# Fitting a nanobody to a DUF1330 helix and sheet surface

How does a binder cover a largely nonpolar surface while also satisfying the polar groups around it? The target, a DUF1330 domain-containing protein from Pseudomonadota, poses this problem where its helices meet its strands: leucines, isoleucines and a phenylalanine lie alongside acidic residues and a histidine.

Target sequence: MNNPALFVAEFEISDAEGMTPYLTQIGATLEPFGGRLVSLDHNVVSLEGDTVKGGMAVIAFDDMEKAQAWYHSAAYQAIIPIRQKAARTRAYIIDGLAQ

Starting nanobody: QVQLVESGGALVQPGGSLRLSCAASGFSIRLYTIRWYRQAPGKEREWVAAIIPFIDVKTYEDSVKGRFTISRDDARNTVYLQMNSLKPEDTAVYYCAATKLFVPVGLRDNSNNDHWGQGTQVTVSS

Numbering runs sequentially along each chain, not by an antibody scheme. Every structure and effect on binding here comes from computation, not experiment. Mutated residues belong to the binder, and the residues they touch belong to the target.

## Design 1

Leu31 to Thr alters a CDR1 residue resting on target Leu40. Thr33 to Ile (CDR1) and Asn112 to Pro (CDR3) alter residues without steady contacts. Predicted binding rises, and this design becomes the current lead.

Thr31 meets target Leu37 instead, and binder Phe102 loses its backbone hydrogen bond to Gly27. Ile33 and Pro112 make no lasting contact. Proline may stiffen CDR3, but no mutation can be credited alone.

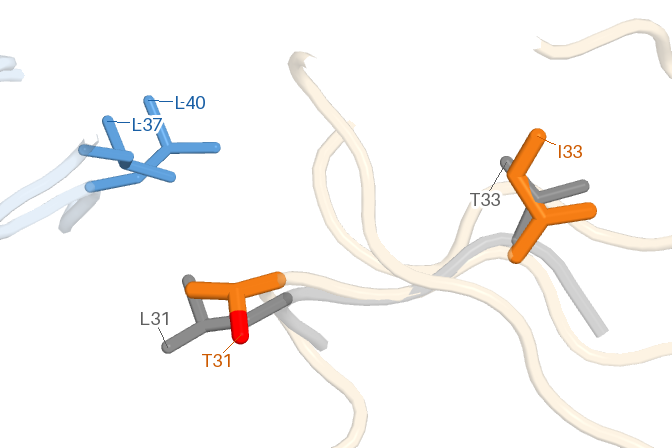
Leu31 to Thr and Thr33 to Ile with target Leu37 and Leu40; old side chains are gray, new ones orange and target residues blue. Here and below, any dashes link polar atoms that lie close in one sampled model; some don't hold up in repeat predictions, and the text doesn't count them.

## Design 2

Thr31 to Trp replaces the contact with Leu37, and Phe102 to Leu replaces a CDR3 ring nestled among target Leu23, Ile26, Leu30, Leu37 and Ile59. The pair is predicted to be strongly affinity-reducing.

Neither new residue can be placed reliably. Tryptophan may crowd the strand, or leucine may underfill the nonpolar patch.

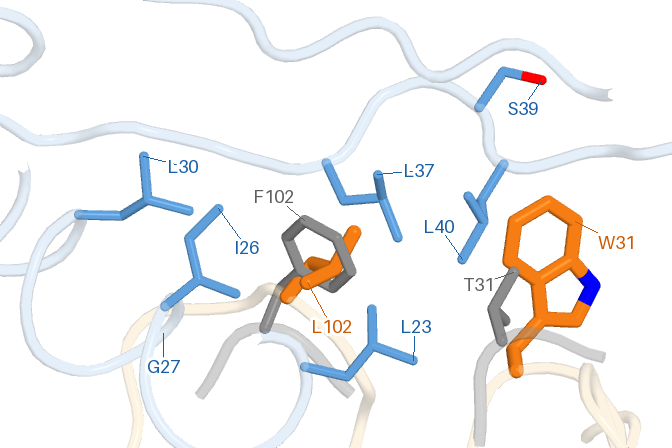
Phe102 to Leu and Thr31 to Trp, with target Leu23, Ile26, Leu30 and Leu37.

## Design 3

Pro53 to Val (CDR2) and Gly106 to Ser (CDR3) change residues with no steady target partner. The modelled binder is better able to bind, and both mutations carry forward.

Neither new side chain settles on the target, but binder Thr31 now reaches Leu40 as well as Leu37. Altered loop flexibility may reseat the binder.

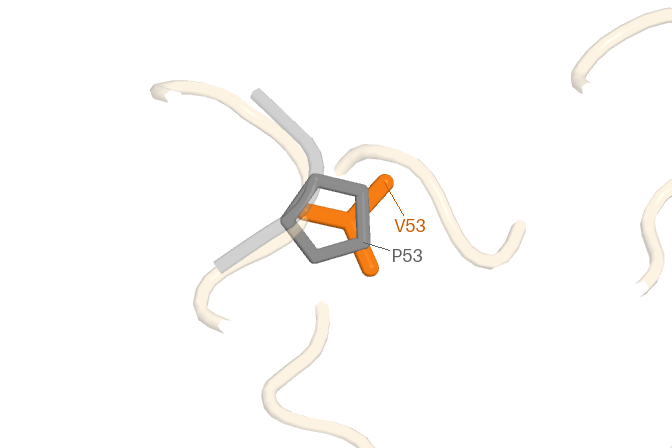
Pro53 to Val, with no target residue close enough to draw.

## Design 4

Thr31 to Arg changes the residue against target Leu37 and Leu40, while Val103 to Leu changes a CDR3 residue grazing Gly27. The computed complex appears less stable than the current lead.

Arg31 hydrogen-bonds to the Leu40 backbone and forms a salt bridge with Asp41, while binder Arg30 loses its own bond to that backbone. Leu103 still grazes Gly27, and binder Leu107 gains Thr24. The neighboring arginines may compete for one site.

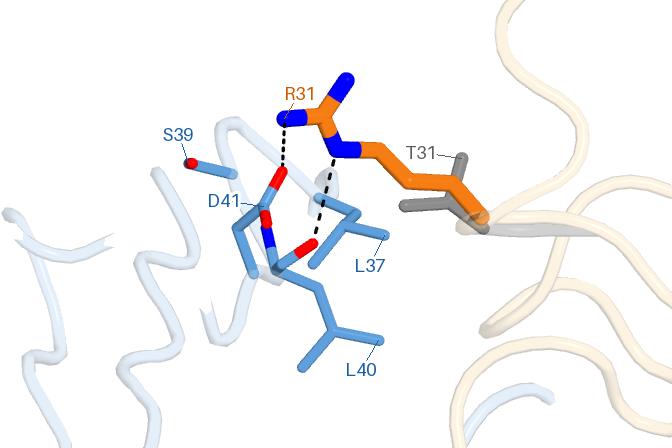
Thr31 to Arg, with target Leu37, Leu40 and Asp41.

## Design 5

Phe54 to Leu replaces a CDR2 ring lying against target Phe11, Leu40, Asp41 and His42. In CDR3, Val103 to Arg changes the residue beside Gly27, and Asp109 to Gly one without steady contacts. Together they make predicted binding much weaker.

Leu54 keeps only Leu40 and His42, and Arg103 skims Gly27. Binder Arg30 loses its backbone bond to Leu40, Thr31 loses Leu37, and Val105 loses Thr24, suggesting a widely loosened interface.

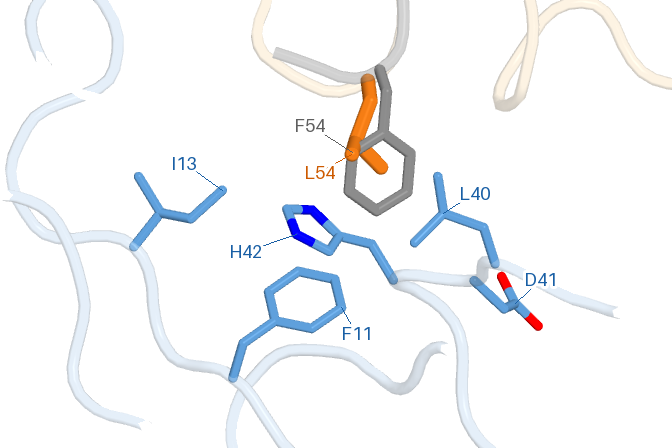
Phe54 to Leu, with target Phe11, Leu40, Asp41 and His42.

## Design 6

Phe54 to Tyr adds a hydroxyl to the ring beside target Phe11, and Val103 to Gln makes the residue near Gly27 polar. Should the binder carry both, its affinity is expected to fall.

Tyr54 retains the ring's contacts and adds a hydrogen bond to the Asp41 backbone. Gln103 brushes Thr24, Gly27 and Ala28. These contacts do not explain the loss, though stripping water from polar groups may cost more than the bond returns.

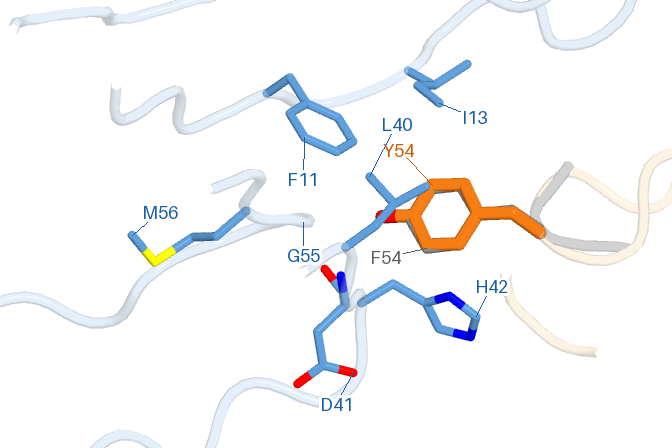
Phe54 to Tyr, with target Phe11, Leu40, Asp41 and His42.

## Design 7

Asp56 to Gly (CDR2) and Asn110 to Asp (CDR3) change residues that hold no lasting target contact. Given these mutations, computed binding rises, and the design becomes the current lead.

Neither replacement engages the target steadily, so contacts offer no explanation. Glycine might ease the turn following binder Phe54 and Ile55.

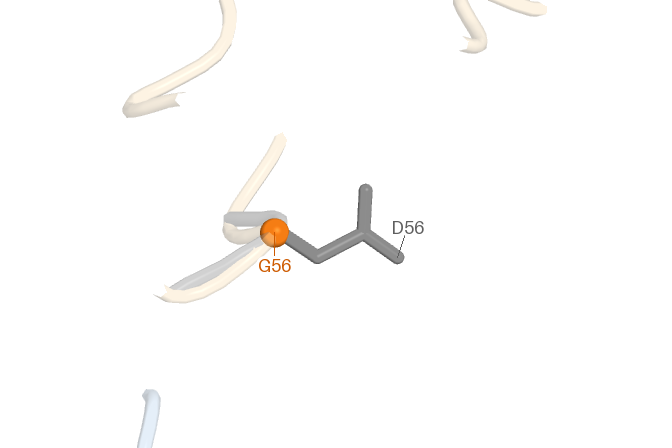
Asp56 to Gly, with no target residue close enough to draw.

## Design 8

Arg30 to Ser replaces the CDR1 residue that bonds to the target's Leu40 backbone and pairs with Asp41. Phe54 to Ile replaces the ring against Phe11. In the prediction, this is a sharply affinity-reducing change.

Ser30 only grazes Leu40, and Ile54 keeps just Leu40 and His42. A new hydrogen bond from binder Asp74 to target His42 apparently cannot offset losing both salt bridge and aromatic packing.

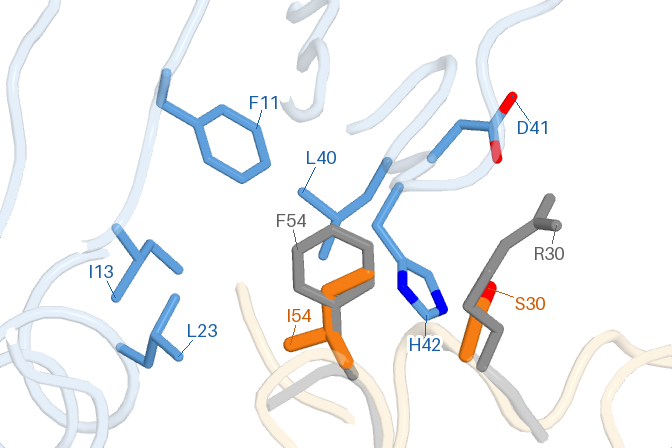
Phe54 to Ile and Arg30 to Ser, with target Phe11, Leu40, Asp41 and His42.

## Design 9

Phe54 to Leu again replaces the ring on the target's strands, alongside Asp109 to Gly, where there is no steady contact. The variant is predicted to leave the binder less able to bind.

Leu54 touches Leu23, Leu40 and His42 but gives up Phe11 and Asp41, probably lacking the ring's broad face. The loss is milder than in design 5, hinting that Arg103 adds a cost there, although the leads differ.

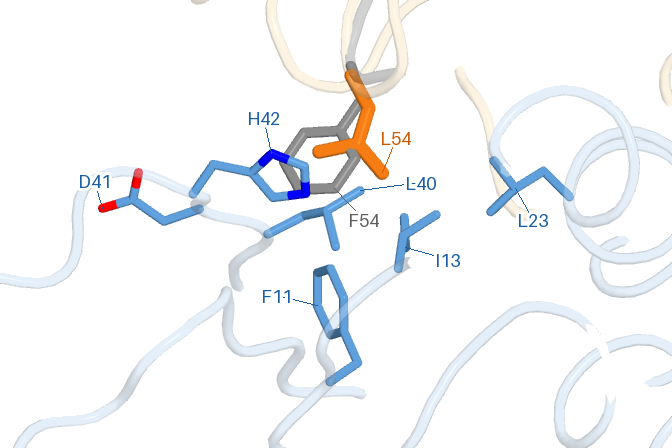
Phe54 to Leu, with target Phe11, Leu23, Leu40 and His42.

## Design 10

Ile55 to Phe enlarges a CDR2 residue on target Ala16 and Leu23. In CDR3, Val103 to Trp changes a residue brushing Gly27 and Ala28, and Leu107 to His one brushing Thr20 and Thr24. The modelled complex appears far less stable than the current lead.

Phe55 reaches Phe11, Ile13, Leu23 and Leu40, while Trp103 and His107 offer little contact. Binder Ile52 gains Leu23, but Arg30 loses its salt bridge, Thr31 loses Leu37 and Val105 loses Thr24. Added bulk may displace the binder.

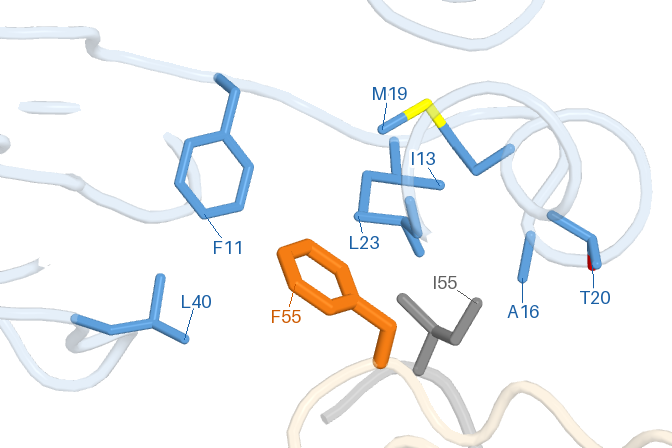
Ile55 to Phe, with target Phe11, Ile13, Ala16, Leu23 and Leu40.

## Design 11

Arg30 to Tyr replaces the charged partner of target Asp41, Phe54 to Gln the ring against Phe11, and Val103 to Gln a light helix contact. These mutations make computed binding far weaker.

Tyr30 lies against Leu40, Asp41 and His42, hydrogen-bonding to the histidine. Gln54 retains only Leu40, Gln103 grazes Gly27, and binder Thr31 loses Leu37. Lost charge pairing and nonpolar coverage plausibly both contribute.

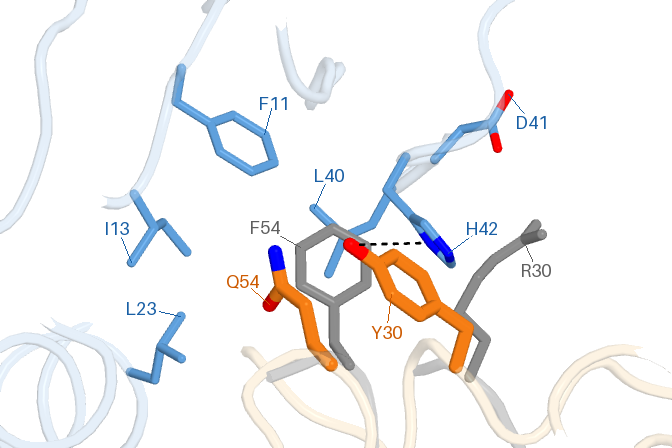
Phe54 to Gln and Arg30 to Tyr, with target Phe11, Leu40, Asp41 and His42.

## Design 12

Phe54 to Pro replaces the ring spanning target Phe11 and His42, and Val105 to Thr alters a CDR3 residue resting on Thr24. With both, predicted affinity falls steeply.

Pro54 touches only Leu40, and Thr105 has no steady partner. Binder Ile52, Pro104 and Leu107 gain helix contacts, but Arg30 loses its backbone bond, Thr31 loses Leu40 and Ile55 loses Ala16. Proline may reshape CDR2 while covering less surface.

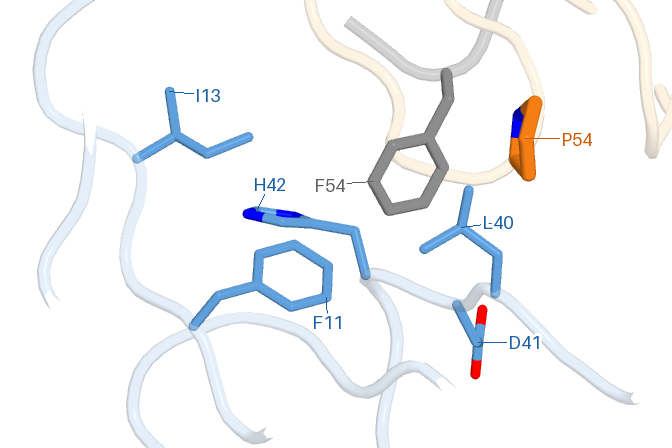
Phe54 to Pro, with target Phe11, Leu40, Asp41 and His42.

## Design 13

Ile55 to Leu alters the contact with target Ala16 and Leu23. In CDR3, Leu101 to Ala shortens a residue skimming Leu23 and Leu40, and Phe102 to Val replaces the ring between helix and strands. Predicted binding drops sharply.

The model leaves the new residues' placement uncertain. As in design 2, a smaller residue at 102 may deprive the binder of an anchor.

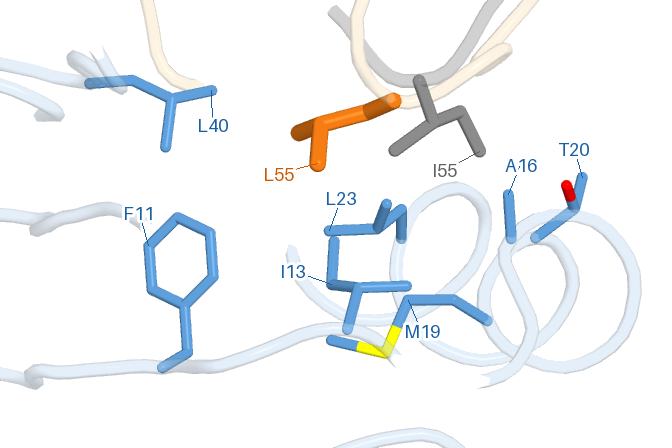
Ile55 to Leu, with target Ala16, Met19, Thr20 and Leu23.

## Design 14

Val57 to Thr changes a CDR2 residue on target Ala16 and Glu17, and Phe102 to Trp enlarges the ring reaching Leu23 and Ile59. The variant is computed to be strongly affinity-reducing.

Thr57 trades its packing for a hydrogen bond to Thr20. Trp102 forms a backbone bond with Gly27 but loses Leu23 and Ile59, and neighboring CDR3 contacts rearrange. The larger ring may sit less deeply.

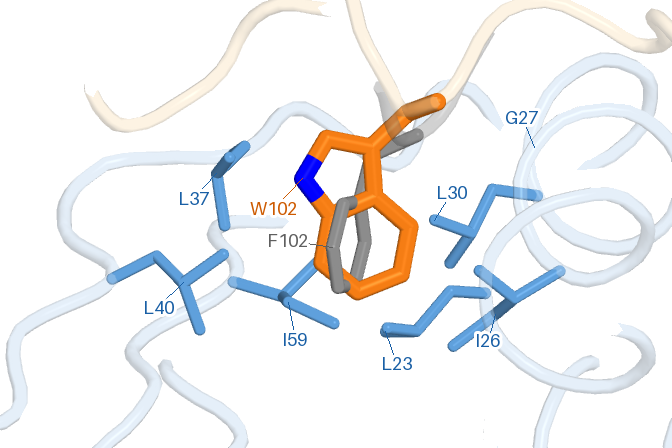
Phe102 to Trp, with target Leu23, Ile26, Gly27, Leu30, Leu37 and Ile59.

## Design 15

Ile55 to Glu puts a charge where the binder meets target Ala16 and Leu23. Val103 to Asn alters a light contact with Gly27 and Ala28, and Val105 to Phe the packing against Thr24. The binder is expected to be far less able to bind.

Glu55 keeps Leu23 and hydrogen-bonds to Thr20 but loses Ala16. Asn103 grazes Gly27, Phe105 covers Leu23 and Thr24, and binder Thr31 loses Leu40. A carboxylate is probably costly in these mostly nonpolar surroundings.

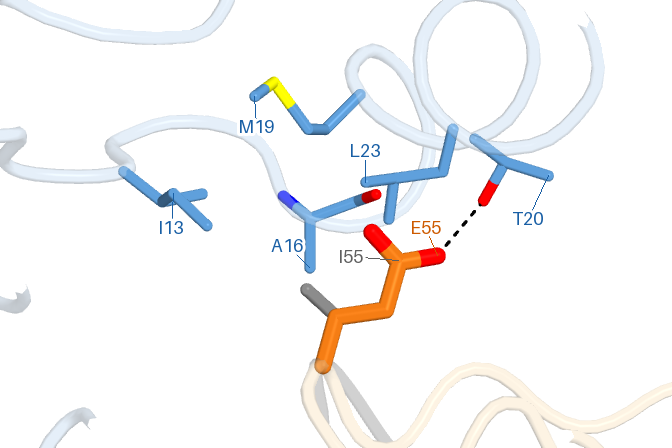
Ile55 to Glu, with target Ala16, Thr20 and Leu23.

## Design 16

Ile55 to Leu moves a branch in the side chain on target Ala16 and Leu23. Pro104 to Gln changes a CDR3 residue against Gly27 and Glu31. The predicted complex appears less stable than the current lead.

Leu55 touches Met19, Thr20 and Leu23, and Gln104 shifts to Ala28. Isoleucine's shape, proline's rigidity or both may matter.

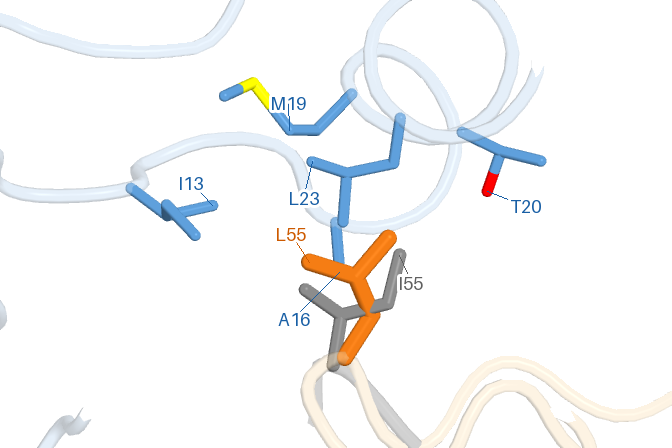
Ile55 to Leu, with target Ala16, Met19, Thr20 and Leu23.

## Design 17

Ile55 to Met lengthens the residue on target Ala16 and Leu23, and Val103 to Gln changes the one skimming Gly27 and Ala28. The pair makes modelled binding weaker.

Met55 keeps those partners and adds Ile13 and Met19, Gln103 stays peripheral, and binder Pro104 gains Ala28. The wider contact does not explain the result, but ordering flexible side chains may carry a cost.

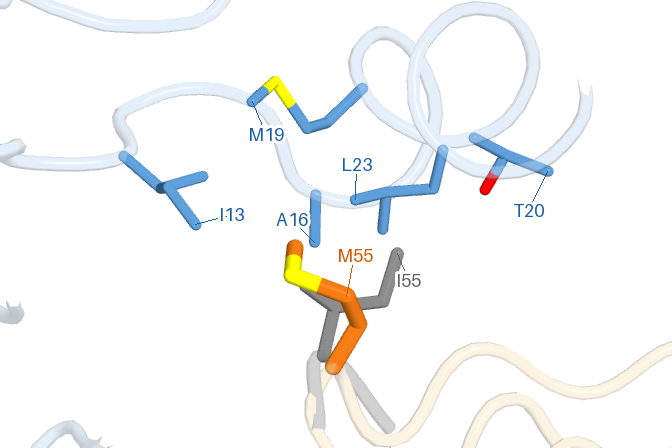
Ile55 to Met, with target Ile13, Ala16, Met19 and Leu23.

## The final design and what the target favors

Design 7 is the overall best, with predicted binding far stronger than the start. It carries Leu31 to Thr, Thr33 to Ile, Pro53 to Val, Asp56 to Gly, Gly106 to Ser, Asn110 to Asp and Asn112 to Pro, and its interface is modelled with confidence.

Final sequence: QVQLVESGGALVQPGGSLRLSCAASGFSIRTYIIRWYRQAPGKEREWVAAIIVFIGVKTYEDSVKGRFTISRDDARNTVYLQMNSLKPEDTAVYYCAATKLFVPVSLRDDSPNDHWGQGTQVTVSS

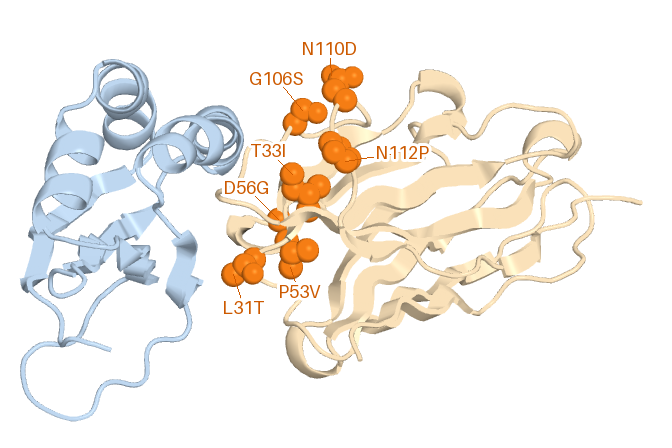
The final complex, with target pale blue, binder pale orange and side chains differing from the start as orange spheres.

Because mutations always come in groups, preferences at single positions are inferences. The predictions favor keeping the main contacts and adjusting the loop residues around them. On the strand side, they favor binder Arg30 for target Asp41 and the Leu40 backbone, a small Thr31 against Leu37 and Leu40, and Phe54 reaching Phe11 and His42. Binder Phe102 suits the nonpolar patch between helix and strands. Along the helices, they favor compact nonpolar side chains at binder Ile52, Ile55, Val57, Pro104 and Val105.

The predictions disfavor resizing either phenylalanine, placing polar groups at binder positions 54 or 55, swapping Ile55 for another nonpolar shape, adding an arginine at 31, or replacing Val103 with something larger. An extra hydrogen bond or broader contact does not by itself improve predicted binding here.